The target is a MORN repeat variant from Helicobacter, possibly a single domain of the protein.

Target sequence: MWKTYYENGNLKAKTPCKDDKAQGIARFYNKNGDMIMKVLYKDDEIQSITCTNGKQFTSEQLARIQHANNHIDEAIQIYNEL

Starting antibody Fv, numbered sequentially along each chain: VH: QVQLQESGAEVMKPGASVKISCKATGYNFKAFSMEWVKQRPGHGLEWIGEIFPGLGATYYNEKFKGKATFTADTSSNTAYMQLSSLTSEDSAVYYCARKALLSMYWGQGTTLTVSS VL: DIELTQSPATLSVTPGDSVSLSCRASQSVENNLHWYQQKSHESPRLLIKYISMPMSGIPSRFSGSGSGTDFTLSINSVETEDFGMYFCQQDYEYPFTFGGGTKLEIK

In silico complex, binder last:
Amino acid sequence: MWKTYYENGNLKAKTPCKDDKAQGIARFYNKNGDMIMKVLYKDDEIQSITCTNGKQFTSEQLARIQHANNHIDEAIQIYNEL
Amino acid sequence: QVQLQESGAEVMKPGASVKISCKATGYNFKAFSMEWVKQRPGHGLEWIGEIFPGLGATYYNEKFKGKATFTADTSSNTAYMQLSSLTSEDSAVYYCARKALLSMYWGQGTTLTVSS
Amino acid sequence: DIELTQSPATLSVTPGDSVSLSCRASQSVENNLHWYQQKSHESPRLLIKYISMPMSGIPSRFSGSGSGTDFTLSINSVETEDFGMYFCQQDYEYPFTFGGGTKLEIK
């Protein structure tokens, strides 16, 4: 399980991994500790994103996320702008 | 298994252009970026830039703008880097690398020698 | 550009010694700091990603630590196969950059 954190120490993401690749359901959180997204990975590739508030990303937003140099931060940023 | 196979060593004259290929197998080529890295003896590793084959988007280190041009052929899962107006400073080993969230795979490297 | 400064440039050690390699970033790279090993005539090999996450098959004597701008690669009880070059790398901000490297060599 790979975990990343905000500067305030709160969990930002936890991502299951297998064989050096993201594999399974990751959970992303906002700065307050609320879960905001579930992200399904297969061999490091994003398969789906489910937002907890019922929002959906457009195909263009998903492409931005998939191709960002830090797609966890990009996904959270886009979620906050919706 | 992810594998990146680069084209063979090249010996070129100053002023020429060269196109280095990187054939990818074992993953969804359009889902990940392909990085290009230069290594000269005594100069370490330099990031040239990257291409996102699914989008066709490219990012270049400013140092290599006008020198390097990236393309990709999604039908053959092959990334290309063209280096133009070659000088002796372009003599190096060039790597392609596939970056993902948690994994990283490198090609074997292509040696380019530019000599007069 | 984010500059990564590695020190020392060379570490001369005897097998069995424990060592620490330093990487300092000119500005915060958050968690986007990675460590590579490169032996002569080989491609770089990713050892540790995101400061402290070892790749599969990396011996447990390798560990990474640090935060923000100051990072360390530690090797407990160096073995003969560990000699070579070590680079840190950031992918937090374009252009991505590498440190100048630390050569680990036999004393």

All structures and binding effects here are computed predictions, not laboratory measurements.

## Mutant 1

Q: What does heavy-chain Ser33Asn do to binding?

A: It is predicted to enhance binding. In CDR-H1, Ser33 has no steady target contact, whereas Asn33 hydrogen-bonds to both the backbone and side chain of the target's helical His67. The longer amide probably bridges a gap that serine cannot. Heavy-chain Ala31 and Phe52 also gain contacts with target Gln66, while heavy-chain Leu55 leaves His67. This mutant becomes the current lead.

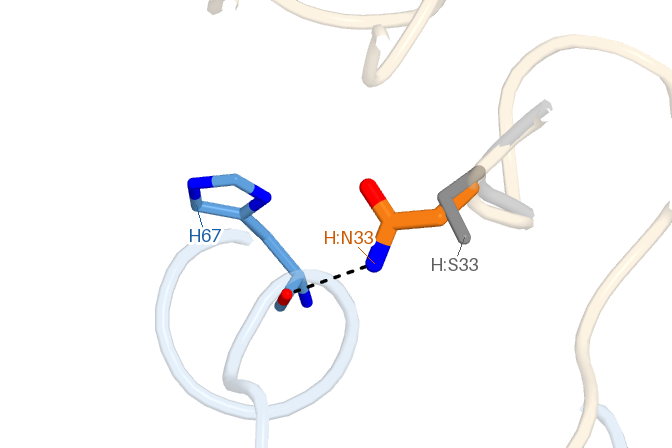
Heavy-chain Ser33Asn beside target His67, with the old side chain gray, the new one orange and target residues blue. Here and below, any dashes link polar atoms that lie close in one sampled model; only those that persist from model to model count as bonds in the text.

## Mutant 2

Q: Is binding gained or reduced with heavy-chain Leu102Gly?

A: Greatly reduced, the prediction says. Leu102 in CDR-H3 rests against target Trp2, Cys17, Lys21 and Ala22. With glycine, no reliable complex emerges. Removing the side chain presumably leaves this patch uncovered and may loosen the loop. Leu102 stays.

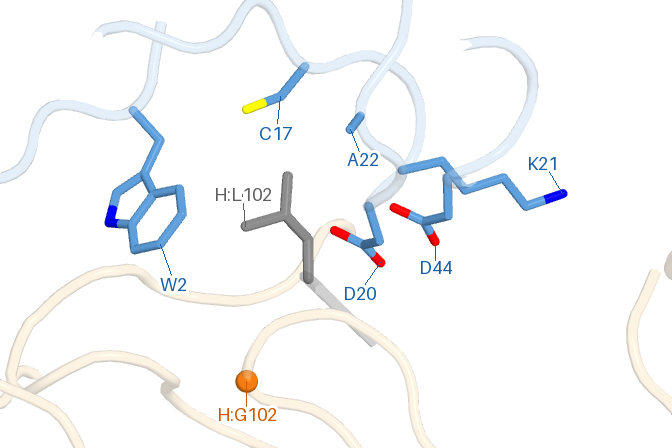
Heavy-chain Leu102Gly, laid onto the lead's pose, with target Trp2, Cys17, Lys21 and Ala22.

## Mutant 3

Q: Suppose heavy-chain Phe32Asn were introduced. What would happen to binding?

A: It is expected to weaken sharply. The CDR-H1 phenylalanine lies against target Asp44 and Glu45, but asparagine only grazes Glu45, and heavy-chain Ala31 loses its backbone hydrogen bond to Gln66. Even beside acidic residues, a broad ring seems more useful than a small polar group. The current lead stands.

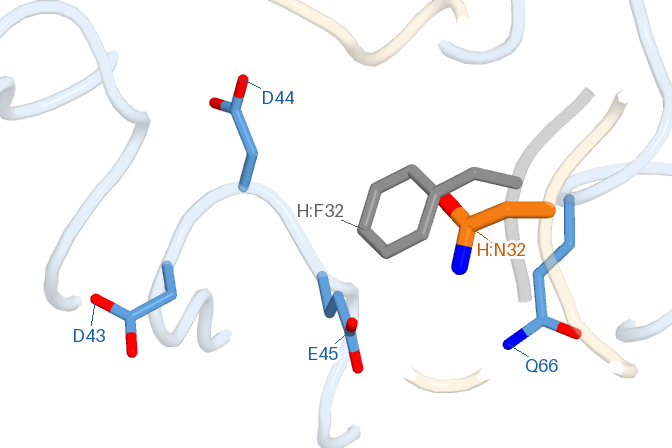
Heavy-chain Phe32Asn with target Asp43, Asp44, Glu45 and Gln66.

## Mutant 4

Q: Would dropping heavy-chain Asn33Glu from the panel mean missing a better binder?

A: No, predicted binding declines steeply. Asn33 makes two hydrogen bonds with target His67, and the glutamate mutant cannot be placed with confidence. Glutamate is longer, charged and lacks the amide's hydrogen-bond donor, any of which could spoil that pairing. Asn33 stays.

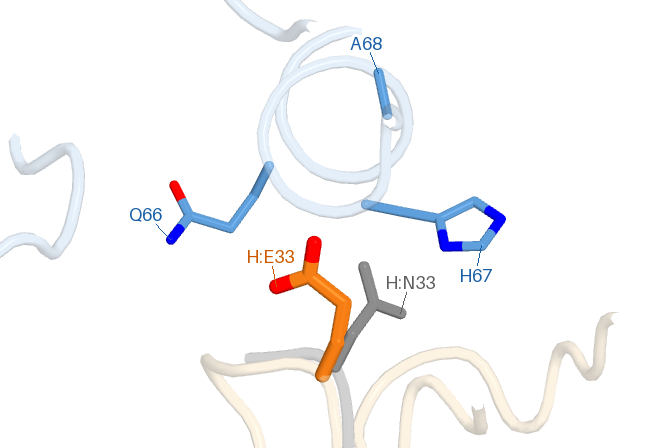
Heavy-chain Asn33Glu, laid onto the lead's pose, with target Gln66, His67 and Ala68.

## Mutant 5

Q: Explain what heavy-chain Phe32Val does to binding.

A: It severely impairs modelled binding. Valine keeps no steady hold on the target where phenylalanine covers Asp44 and Glu45, and the bond from heavy-chain Ala31 to Gln66 again disappears. Being hydrophobic is apparently not enough without the ring's reach and shape. Phe32 stays.

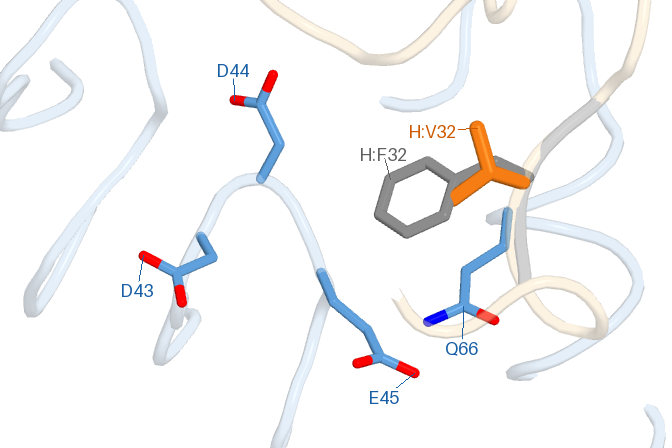
Heavy-chain Phe32Val with target Asp43, Asp44, Glu45 and Gln66.

## Mutant 6

Q: Does heavy-chain Leu102Lys gain or lose binding?

A: It is predicted to lose a great deal. Leucine's packing against target Trp2, Cys17, Lys21 and Ala22 gives way to an uncertain binding mode. Lysine has length, but its charge is probably costly to bury in this largely nonpolar patch. The current lead is unchanged.

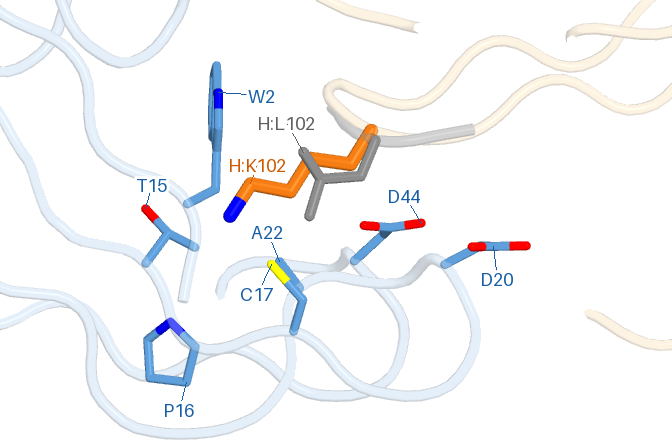
Heavy-chain Leu102Lys, laid onto the lead's pose, with target residues including Trp2, Cys17 and Ala22.

## Mutant 7

Q: Suppose heavy-chain Ala31Leu and light-chain Glu30Trp were introduced together. What would happen?

A: Predicted binding would change little. Leu31 keeps alanine's contact with target Glu45 but loses the backbone bond to Gln66, and heavy-chain Asn28 stops packing against Glu45. In CDR-L1, Trp30 replaces a negative charge near target Glu7 and Asp73 with a ring against Tyr6 and Glu7. Gains and losses may cancel, or neither may matter much. Neither mutation is kept.

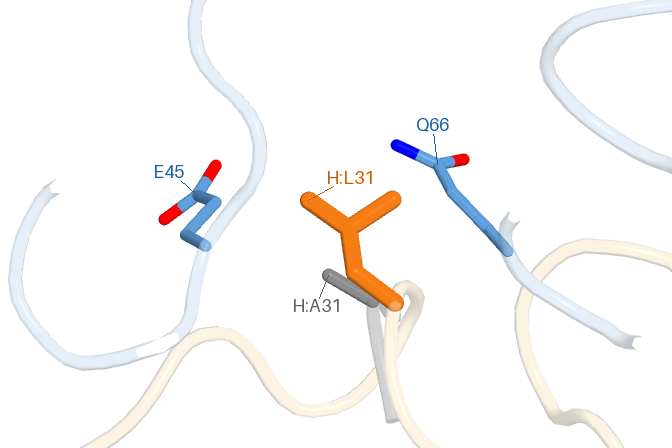
Heavy-chain Ala31Leu with target Glu45 and Gln66.

## Mutant 8

Q: Would skipping heavy-chain Ser103His with light-chain Tyr50Leu mean missing a better binder?

A: No, computed binding falls far below the current lead's. In CDR-H3, position 103 trades a hydrogen bond to target Asp44 for contact with Asp20. In CDR-L2, Leu50 still meets target Trp2, but without tyrosine's aromatic ring. Either change could be responsible, and both are discarded.

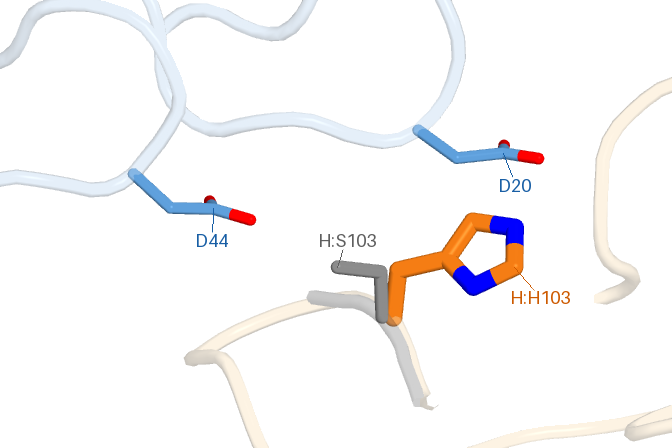
Heavy-chain Ser103His with target Asp20 and Asp44.

## Mutant 9

Q: What does heavy-chain Ala100Asp do to binding?

A: It is predicted to impair it badly. Ala100 in CDR-H3 sits against target Asp44, and the mutant yields no trustworthy complex. A larger, negative side chain would likely both crowd and repel that aspartate. Ala100 stays.

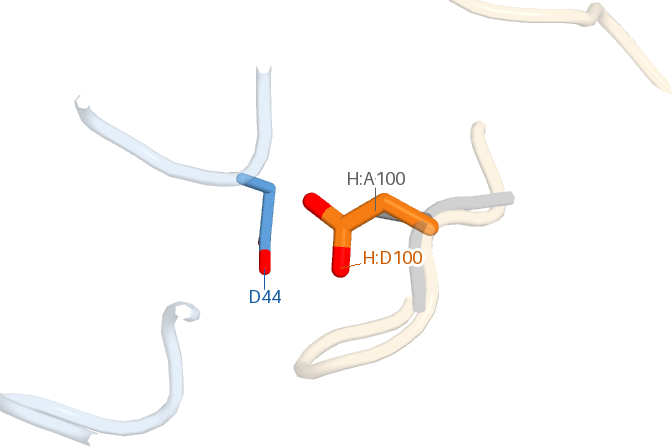
Heavy-chain Ala100Asp, laid onto the lead's pose, with target Asp44.

## Mutant 10

Q: Is binding gained or reduced with light-chain Ser56Met?

A: Neither, as it is predicted to stay about the same. Ser56 in CDR-L2 hydrogen-bonds to target Asp20 through both backbone and side chain. Methionine retains the backbone bond and adds contact with Asp19, which suggests the hydroxyl is replaceable. The current lead keeps serine.

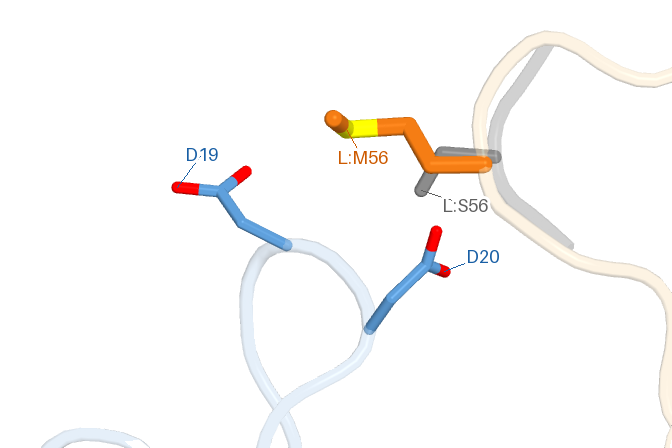
Light-chain Ser56Met with target Asp19 and Asp20.

## Mutant 11

Q: Suppose heavy-chain Leu102Phe were introduced. How would binding respond?

A: It is expected to improve. Phenylalanine keeps leucine's contacts with target Trp2, Cys17, Lys21 and Ala22, and extends to Thr15 and Asp20. The ring seems to fill the patch more fully, without lysine's charge. The gain comes even though heavy-chain Leu101 leaves Tyr41 and heavy-chain Ser103 loses its hydrogen bond to Asp44. This mutant, carrying Asn33 and Phe102, becomes the current lead.

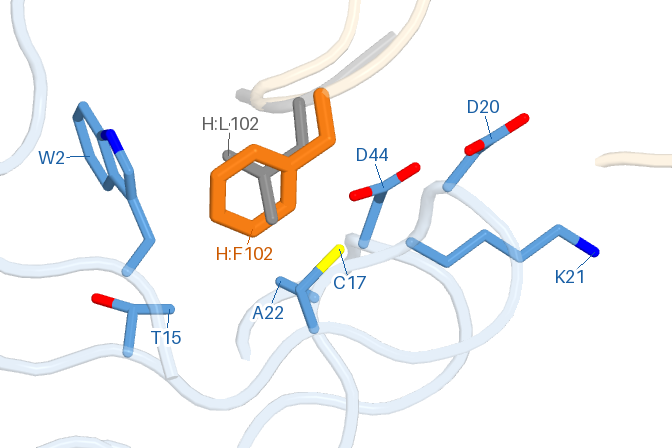
Heavy-chain Leu102Phe with target Trp2, Thr15, Cys17, Asp20, Lys21, Ala22 and Asp44.

## Mutant 12

Q: If heavy-chain Leu55Val with Phe102Trp were left off the panel, would a better binder be missed?

A: No, the pair is predicted to bind far more weakly. In CDR-H2, Val55 loses leucine's contact with target Ala63. Trp102 keeps Trp2 and Thr15 but swaps Cys17, Asp20, Lys21 and Ala22 for Thr4, His71 and Ile72, perhaps because it is too bulky for phenylalanine's place. Heavy-chain Leu101 and Ser103 regain their lost contacts, but light-chain Tyr50 leaves Trp2, and packing against Glu45 and Gln66 thins. The two mutations' effects cannot be separated, and neither is kept.

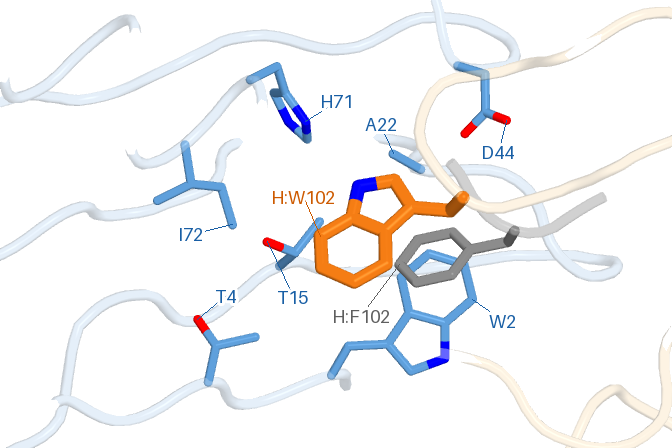
Heavy-chain Phe102Trp with target residues including Trp2, Thr4, Thr15, His71 and Ile72.

## Mutant 13

Q: Explain what heavy-chain Phe32Ile and light-chain Ser56Gly together do to binding.

A: They greatly impair predicted binding, leaving no dependable pose. The ring against target Asp44 and Glu45 is removed, as is the hydroxyl bonded to Asp20. Earlier single mutants make position 32 the likelier cause, though glycine's flexibility may contribute. The current lead stands.

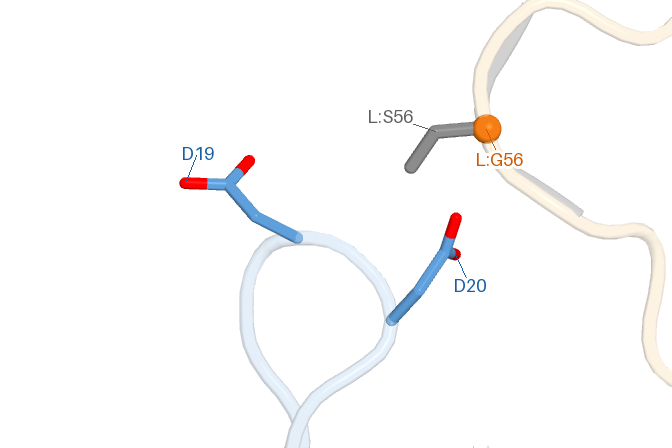
Light-chain Ser56Gly, laid onto the lead's pose, with target Asp19 and Asp20.

## Mutant 14

Q: Is binding gained or reduced with heavy-chain Lys99Phe plus light-chain Asn31Asp?

A: Heavily reduced, by prediction, and no convincing complex forms. Lys99 in CDR-H3 only brushes target Asn69, and Asn31 in CDR-L1 has no steady contact, so lost contacts explain little. Both mutations make the binder more negative, which might be unfavorable near the target's acidic loops. Neither is kept.

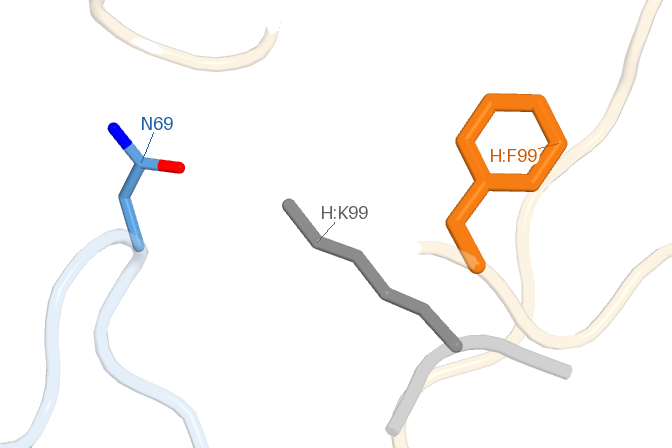
Heavy-chain Lys99Phe, laid onto the lead's pose, with target Asn69.

## Mutant 15

Q: Suppose heavy-chain Lys99Arg were introduced. What would happen to binding?

A: Little change is expected. Arginine preserves the positive charge but loses lysine's faint contact with target Asn69. Heavy-chain Ala57, Leu101 and Ser103 gain contacts with His67, Tyr41 and Asp44 respectively, while heavy-chain Phe102 leaves Asp20 and light-chain Tyr94 leaves Asn69. These shifts appear to balance, and Lys99 stays.

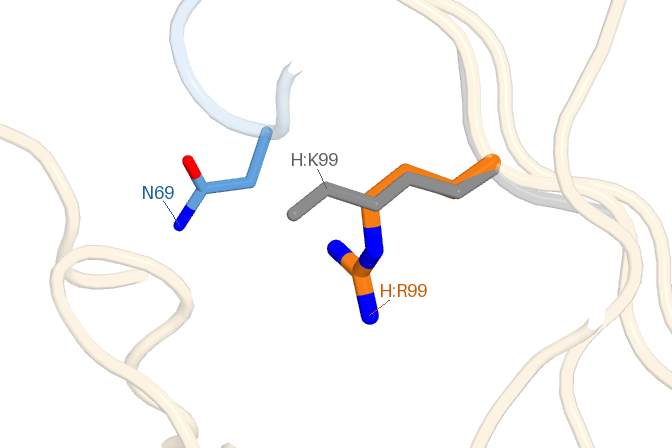
Heavy-chain Lys99Arg with target Asn69.

## Mutant 16

Q: Would dropping heavy-chain Phe32Tyr with light-chain Tyr50Ala mean missing a better binder?

A: No, modelled binding drops sharply and the pose becomes uncertain. Tyr32 adds a hydroxyl to the ring that lies against target Asp44 and Glu45, while Ala50 removes a ring from target Trp2. Either could do the damage, so this does not show whether tyrosine alone is tolerated at 32. Both are discarded.

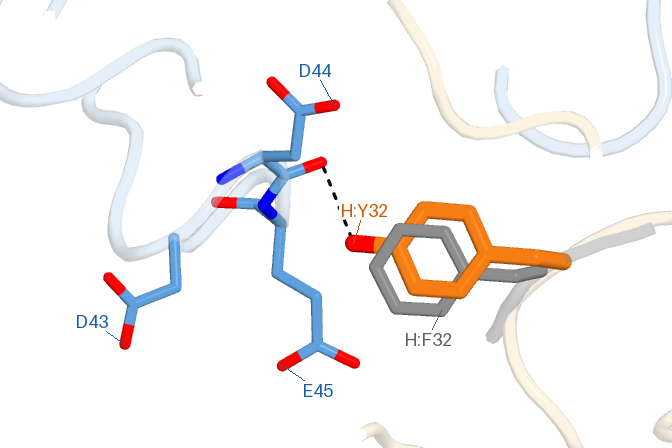
Heavy-chain Phe32Tyr with target Asp43, Asp44 and Glu45.

## Mutant 17

Q: What do heavy-chain Phe32Arg and Leu101Ile together do to binding?

A: They are predicted to impair it severely, with no reliable placement on the target. Arginine might seem suited to target Asp44 and Glu45, but it gives up phenylalanine's packing there. Isoleucine moves the branch point of the CDR-H3 side chain that contacts target His71. Losing Phe32 is a plausible cause, though it is not isolated here. The current lead stands.

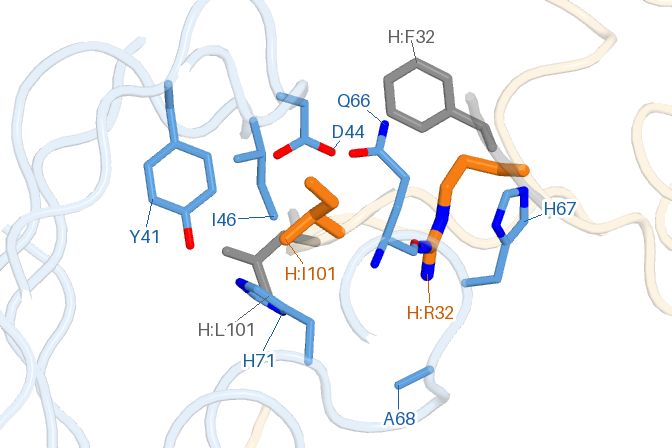
Heavy-chain Phe32Arg and Leu101Ile with target residues including Asp44, Gln66, His67 and His71.

## Mutant 18

Q: Is binding gained or reduced with light-chain Asn31Ile plus Asn32Arg?

A: Gained, according to the prediction. Neither CDR-L1 asparagine has a steady target contact. Ile31 now lays a nonpolar side chain against target Trp2, and the long Arg32 rests on target Asn69, hydrogen-bonding to its backbone and side chain. Heavy-chain Lys30, Gly54 and Leu55 also engage His67, while heavy-chain Phe52 leaves Gln66 and light-chain Tyr94 leaves Asn69. The credit belongs to the pair, and this mutant becomes the current lead.

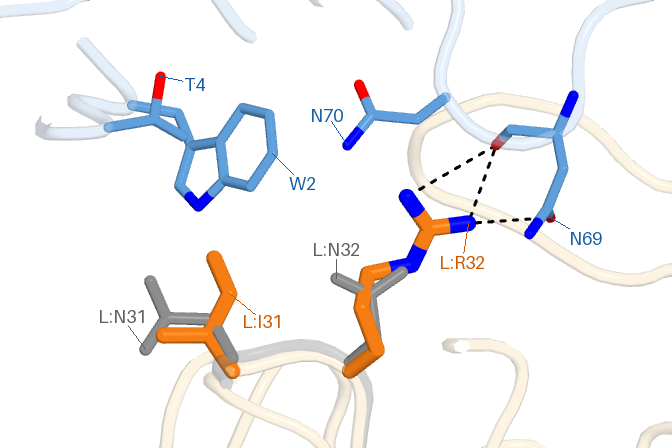
Light-chain Asn31Ile and Asn32Arg with target Trp2, Thr4, Asn69 and Asn70.

## The best design and what the target favors

Mutant 18 is the best overall and is predicted to bind far better than the starting antibody, with a confidently modelled interface. It carries heavy-chain Ser33Asn and Leu102Phe and light-chain Asn31Ile and Asn32Arg.

Final sequence: VH: QVQLQESGAEVMKPGASVKISCKATGYNFKAFNMEWVKQRPGHGLEWIGEIFPGLGATYYNEKFKGKATFTADTSSNTAYMQLSSLTSEDSAVYYCARKALFSMYWGQGTTLTVSS VL: DIELTQSPATLSVTPGDSVSLSCRASQSVEIRLHWYQQKSHESPRLLIKYISMPMSGIPSRFSGSGSGTDFTLSINSVETEDFGMYFCQQDYEYPFTFGGGTKLEIK

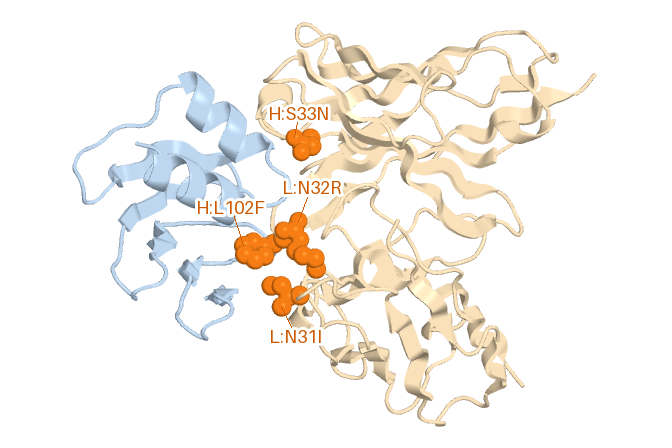
The final complex, with the target pale blue, the binder pale orange and the side chains that differ from the start as orange spheres.

The predictions favor nonpolar cover around target Trp2. Heavy-chain 102 does best as phenylalanine among the residues tried, spanning Trp2, Thr15, Cys17 and Asp20 to Ala22. Heavy-chain Leu101 and light-chain Ile31 and Tyr50 also meet Trp2.

At target His67 and Asn69, they favor hydrogen-bonding side chains with enough reach: asparagine at heavy-chain 33 and, tested only alongside Ile31, arginine at light-chain 32. At Asp44 and Glu45, they favor close packing, with phenylalanine at heavy-chain 32 and small, neutral alanine at heavy-chain 100. Target Asp20 is held by light-chain Ser56 and a salt bridge from light-chain Lys49. There is some latitude, since methionine serves at light-chain 56 and arginine at heavy-chain 99.

The predictions argue against glycine or lysine at heavy-chain 102, acidic residues at heavy-chain 33 or 100, and smaller side chains at heavy-chain 32. Tryptophan at heavy-chain 102 and replacements for light-chain Tyr50 also warrant caution, although they fare poorly only in double mutants and are never tested alone.